Student: The target is an HMA domain-containing protein from Spirochaetota: MQEISLTLIKNSKSDLNRLNHTLENMEGLYEFNISKEENHLTAKIDQKLNAQHLINEINIHTGYKAF

The starting binder is a nanobody: QVQLVESGGGLVQAGGSLRLSCAASGNLSGVEAVGWYRQTPGSQRELVATILREDGSFAGNTNYVDSVKGRFTISGDNAKNTVYLQMSSLKPEDTAVYYCNLVKEDVENDNWDDYWGQGTQVTVSS

Where do they meet?

Tutor: All structures and outcomes here are computed predictions, untested by experiment. Numbering runs sequentially along each chain, without an antibody scheme. The binder's CDR1 and CDR2 loops cover target strand residues Thr7, Ile9 and Phe67. CDR3 reaches the target's Ile9 to Lys13 and Gly63 to Lys65.

Student: Take T50V in CDR2, with V103T and E105N in CDR3. Binder Thr50 hydrogen-bonds to target Thr7 and touches Phe67, Val103 meets target Ile9 and Lys65, and Glu105 grazes target Asn11. Is weaker binding predicted?

Tutor: No, far better binding is predicted, and this becomes the reference that further changes build on. Val50 keeps target Phe67, Thr103 keeps target Lys65, and Asn105 still grazes target Asn11. The binder's framework residues Gln44, Glu46 and Leu47 gain contacts with the target helix at Gln52 and Asn56. Better seating may explain the gain, but no single change can be credited.

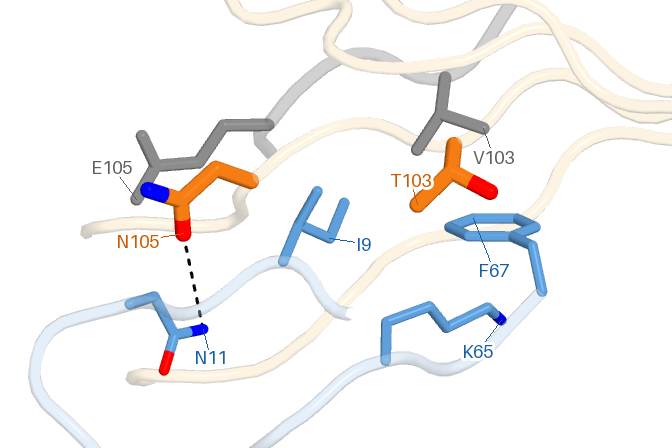
V103T and E105N near target Ile9, Asn11, Lys65 and Phe67, with old side chains gray, new ones orange and target residues blue. In every panel, a dashed line is a polar contact in that particular model; the text counts only contacts that most of the models share.

Student: Consider V50M, W112H and D114Q. Val50 touches target Phe67. In CDR3, Trp112 lies against target Ile9, Lys10, Asn11 and Lys65 and hydrogen-bonds to the Gly63 backbone, while Asp114 salt-bridges target Lys65. Upgrade or downgrade?

Tutor: A large predicted downgrade. No reliable pose emerges, so the three effects cannot be separated.

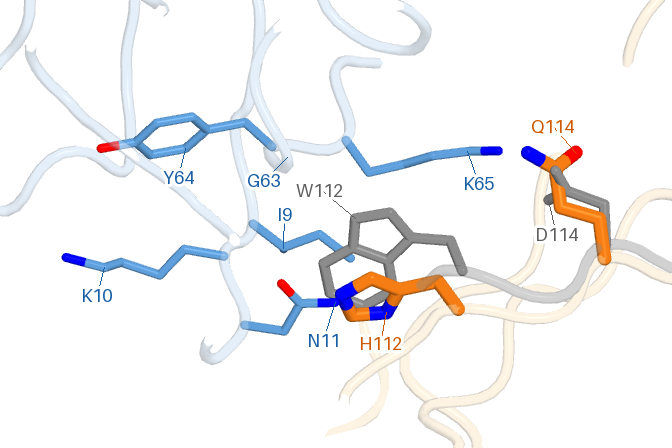
W112H and D114Q overlaid on the reference pose, near target Ile9, Gly63 and Lys65.

Student: Is W112I alone, replacing that ring between target Ile9 and Lys65, predicted to give tighter binding?

Tutor: No, far looser binding is predicted, with no dependable placement. Isoleucine probably cannot replace the broad ring and its hydrogen bond.

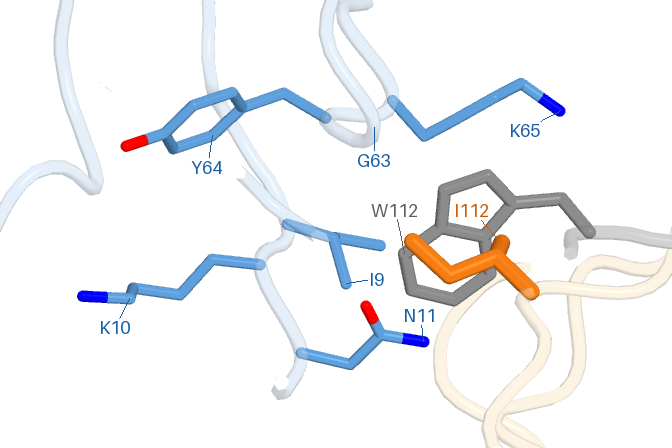
W112I near target Ile9, Gly63 and Lys65.

Student: CDR2's Leu52 touches target Thr7 and Ile9, Thr103 meets target Lys65, and CDR3's Asp110 hydrogen-bonds to target Ser12 and touches Lys13. True or false: L52V, T103I and D110E together would favor binding.

Tutor: False; they are predicted to disfavor it. Val52 adds target Phe67, Ile103 trades target Lys65 for Phe67, and Glu110 only skims the target loop. Extra nonpolar contact apparently does not offset what is lost.

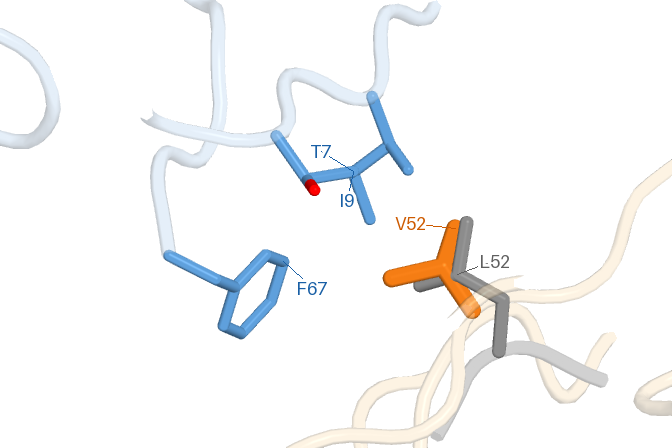
L52V near target Thr7, Ile9 and Phe67.

Student: L52G removes the side chain resting on target Thr7 and Ile9. Better, worse or tie?

Tutor: Far worse, as modelled. Gly52 scarcely reaches target Ile9. Other binder residues pick up the strand contacts, but the framework's new helix contacts disappear, suggesting that leucine helps set the binder's angle.

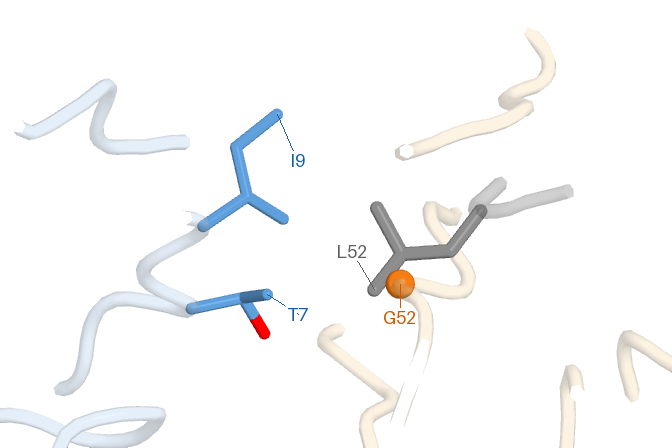
L52G near target Thr7 and Ile9.

Student: V50P, L52V and W112F alter residues touching target Phe67, Thr7 and Ile9, and the Gly63 backbone. Is weaker binding expected?

Tutor: Yes, much weaker binding is expected. Pro50 and Val52 retain their positions' contacts, but Phe112 lacks the hydrogen bond, and binder Glu46 leaves target Gln52. Proline may also strain the binder's backbone.

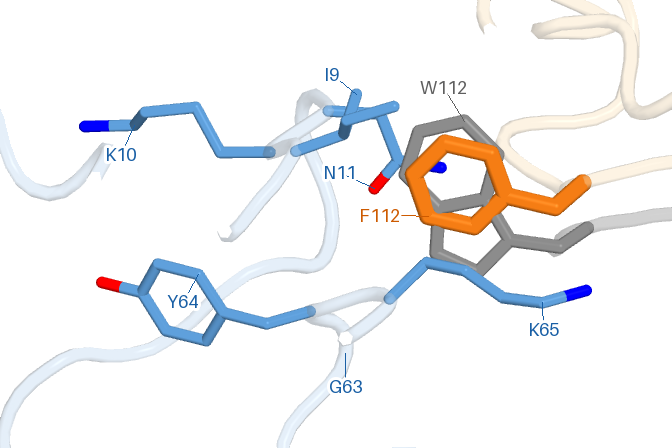
W112F near target Ile9, Gly63 and Lys65.

Student: Is W112F by itself, at the residue bonded to target Gly63, an upgrade or a downgrade?

Tutor: A predicted downgrade. Phe112 keeps similar packing and adds target Tyr64, but the hydrogen bond goes, and binder Thr103 leaves target Lys65. An aromatic ring seems to do part of the job, with tryptophan's size and ring NH supplying more.

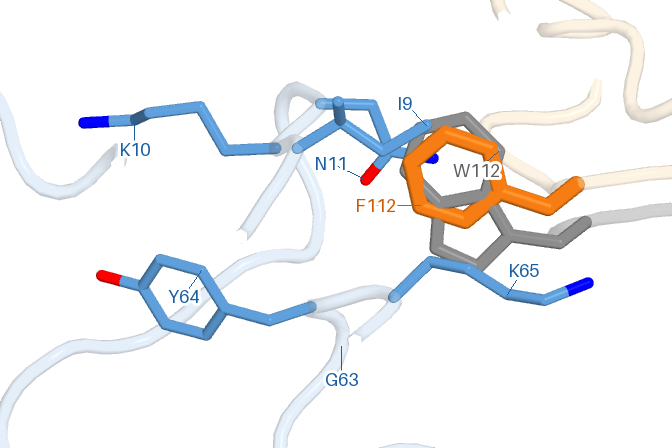
W112F near target Gly63, Tyr64 and Lys65.

Student: CDR1's Ala33 sits against target Phe67. Is the A33Y variant modelled to bind more tightly than the reference?

Tutor: No, far less tightly in the prediction. The pose shifts, with Tyr33 hydrogen-bonding to target Asn11 and Gly63, while binder Leu47 loses target Gln52 and Ile55. The ring probably cannot fit where alanine does.

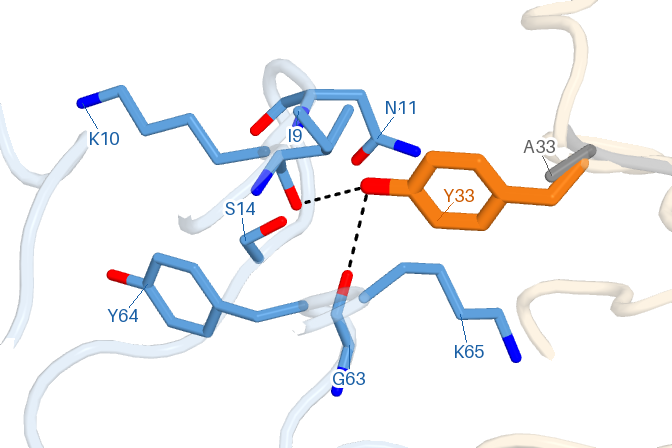
A33Y near target Asn11, Gly63 and Lys65, with the old binder overlaid on the new pose.

Student: True or false: A33R, at that same contact with target Phe67, would favor binding.

Tutor: False; it is predicted to disfavor binding strongly, leaving no trustworthy pose. That again suggests limited room.

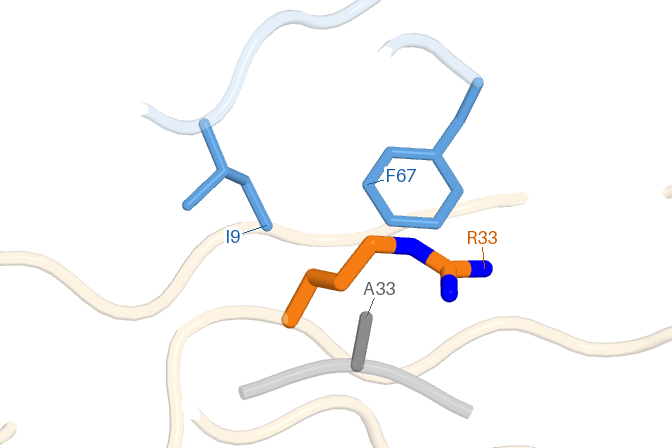
A33R near target Ile9 and Phe67.

Student: How would you tag A33L, L52P and N111S: better, worse or tie? Ala33 touches target Phe67, Leu52 covers target Thr7 and Ile9, and CDR3's Asn111 brushes target Asn11.

Tutor: Worse, by a wide computed margin. In a different pose, Leu33 meets target Ile9 and Asn11, Pro52 has no lasting contact, and Ser111 makes a backbone hydrogen bond to target Lys13. Bulk at 33 and losing Leu52 could both contribute.

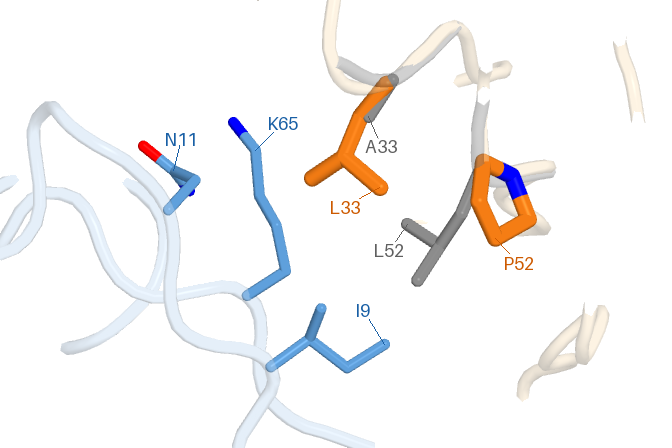
A33L and L52P near target Ile9, Asn11 and Lys65, with the old binder overlaid on the new pose.

Student: V50T, N105R and W112I replace residues that respectively touch target Phe67, graze Asn11 and bond to Gly63. Would poorer binding be expected?

Tutor: Yes, far poorer binding is expected, with no clear placement. W112I alone does similar damage, so this says little about the other changes.

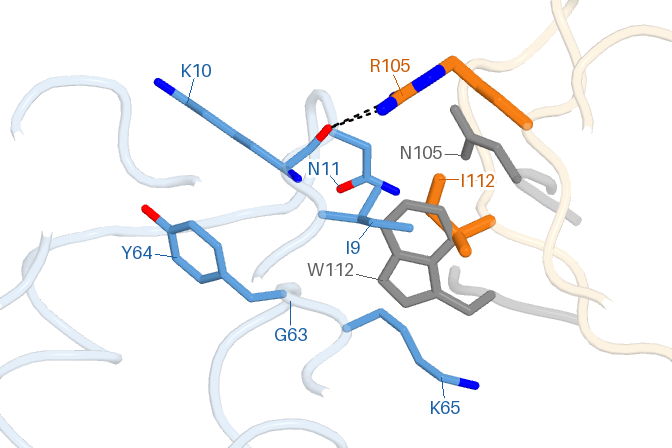
W112I and N105R near target Asn11, Gly63 and Lys65.

Student: What about S29Y, K104R and N111D? Ser29 in CDR1 and Lys104 in CDR3 have no stable target contact, and Asn111 brushes target Asn11. Upgrade or downgrade?

Tutor: A predicted upgrade, and the new reference. Asp111 forms a salt bridge with target Lys13, while Tyr29 and Arg104 still lack stable contacts. The charges suit each other, but this variant does not isolate the cause.

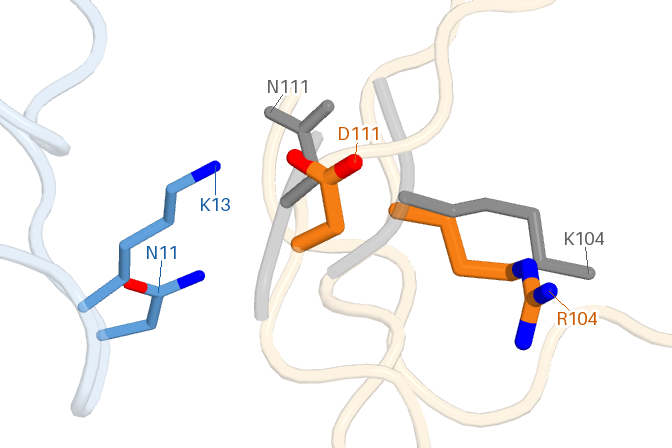
N111D and K104R with target Asn11 and Lys13.

Student: D111N reverts the residue paired with target Lys13. Is the computed binding tighter?

Tutor: No, it is predicted to be about as tight, so Asp111 stays. Asn111 only skims target Asn11 and Lys13, so the bridge seems to add little. The preceding gain may involve S29Y or K104R, though the contacts do not explain how.

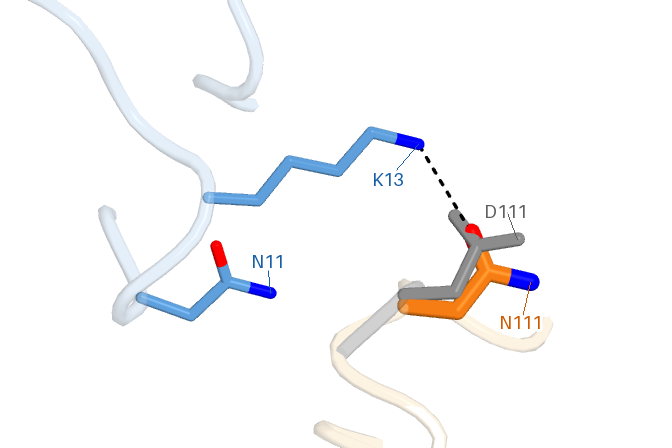
D111N near target Asn11 and Lys13.

Student: Leu52 covers target Thr7 and Ile9, Trp112 bonds to target Gly63, and Asp114 pairs with target Lys65. True or false: L52Y, W112L and D114P would favor binding.

Tutor: False; computed binding is far worse, and the pose is uncertain. Removing both the ring and the charge beside target Lys65 is a plausible cause.

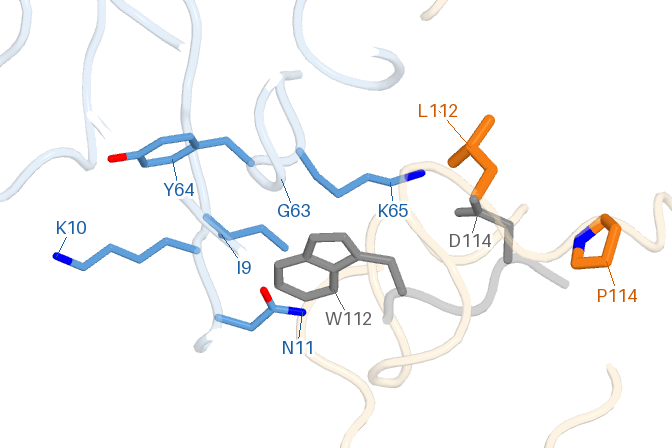
W112L and D114P overlaid on the reference pose, near target Ile9, Gly63 and Lys65.

Student: V50M, T103V and W112N change the partners of target Phe67, Lys65 and Gly63, respectively. Better, worse or tie?

Tutor: Far worse in the prediction, without a settled pose. Asparagine is probably too small and polar to replace tryptophan, though the other changes may contribute.

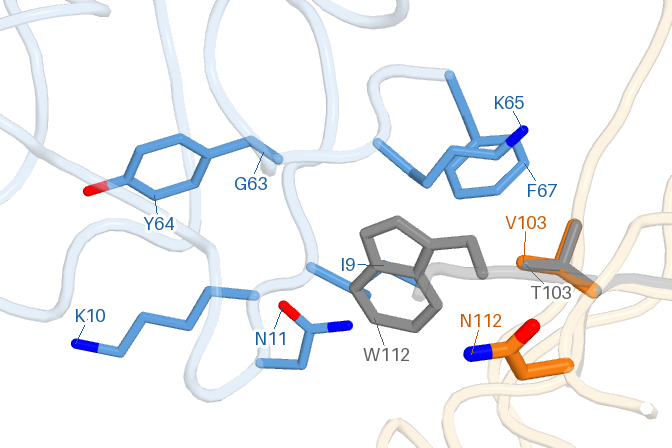
W112N and T103V overlaid on the reference pose, near target Ile9, Lys65 and Phe67.

Student: A33K, L52F and W112Q replace residues lying on target Phe67, Thr7 and Ile9. Is this variant expected to bind less well than the reference?

Tutor: Yes, much weaker binding is predicted, and no convincing complex forms. This fits the earlier sensitivity of all three positions.

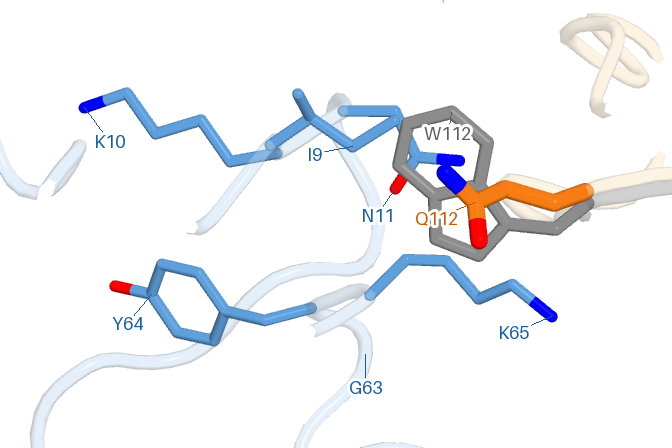
W112Q overlaid on the reference pose, near target Ile9, Gly63 and Lys65.

Student: Asp110 hydrogen-bonds to target Ser12 and the Lys13 backbone, and rests against that lysine. Is D110K an upgrade or a downgrade?

Tutor: An upgrade in predicted binding, and it becomes the reference. Lys110 only grazes those residues, but binder Asn105 now presses against target Asn11, and binder Asp111 bonds to it through its backbone. Lysine near lysine hardly suggests attraction, so the benefit may come from CDR3 settling differently.

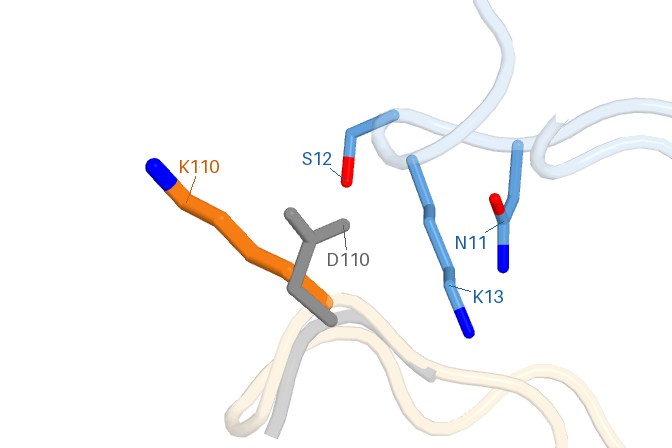
D110K near target Asn11, Ser12 and Lys13.

Student: Thr103 lies against target Lys65. Is the T103R variant predicted to bind more tightly?

Tutor: No, it is modelled to bind far less tightly, with no reliable pose. A long, positive side chain probably crowds this spot and may repel target Lys65.

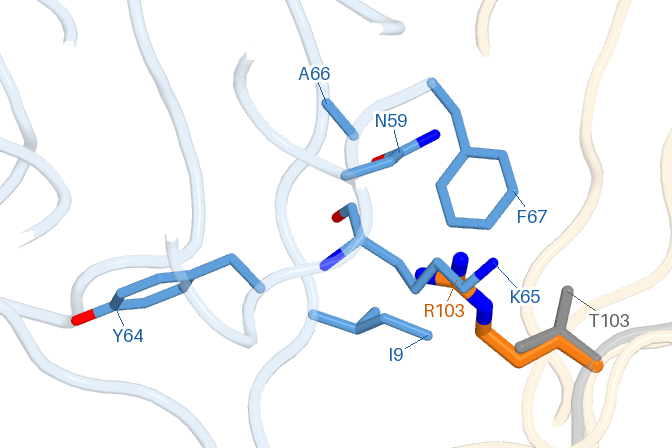
T103R overlaid on the reference pose, near target Ile9, Lys65 and Phe67.

Student: Val50 touches target Phe67, Lys110 grazes target Ser12 and Lys13, and Trp112 bonds to target Gly63. True or false: V50T, K110D and W112F would favor binding.

Tutor: False; a large loss is predicted. Thr50 and Asp110 regain hydrogen bonds to target Thr7 and Ser12, but the bond to target Gly63 goes, along with framework contacts to the helix. Phe112 and Asp110 each fare worse in single comparisons, so both probably contribute.

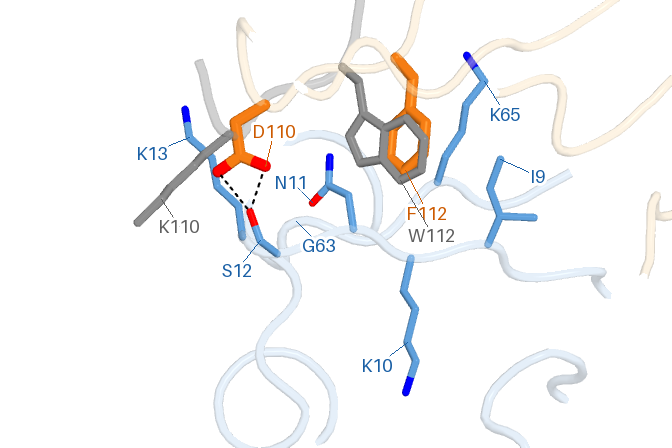
W112F and K110D near target Ser12, Lys13, Gly63 and Lys65.

Student: Which design is best overall?

Tutor: The one carrying S29Y, T50V, V103T, K104R, E105N, D110K and N111D, predicted to bind far better than the start, with a confidently modelled interface: QVQLVESGGGLVQAGGSLRLSCAASGNLYGVEAVGWYRQTPGSQRELVAVILREDGSFAGNTNYVDSVKGRFTISGDNAKNTVYLQMSSLKPEDTAVYYCNLTRNDVENKDWDDYWGQGTQVTVSS

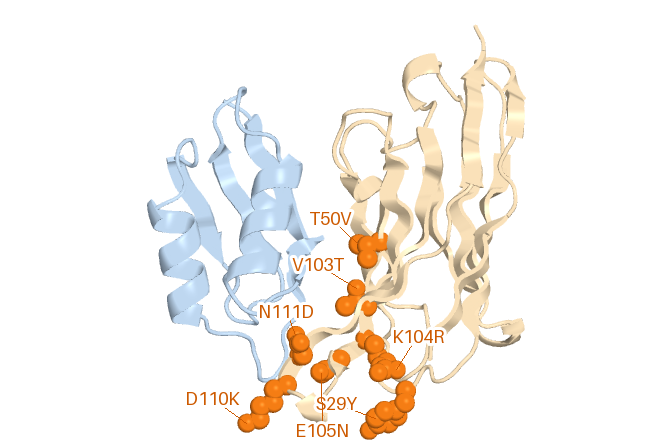
The final complex, with the target pale blue, the binder pale orange and side chains that differ from the start as orange spheres.

Student: What does this target want from a binder?

Tutor: The predictions favor tryptophan at binder position 112, lying between target Ile9 and Lys65 and bonding to the Gly63 backbone. They favor small Ala33 and nonpolar Val50 against target Phe67, Leu52 across target Thr7 and Ile9, and compact Thr103 and acidic Asp114 beside target Lys65, although Val50 and Asp114 are never tested alone. Lysine is preferred to aspartate at 110, while 111 accepts aspartate or asparagine.

The better models also keep binder Gln44, Glu46 and Leu47 against the target helix. The predictions disfavor bulk at 33, glycine at 52, arginine at 103 and every replacement tried for Trp112. They also disfavor variants that gain hydrogen bonds while pulling the framework away from that helix.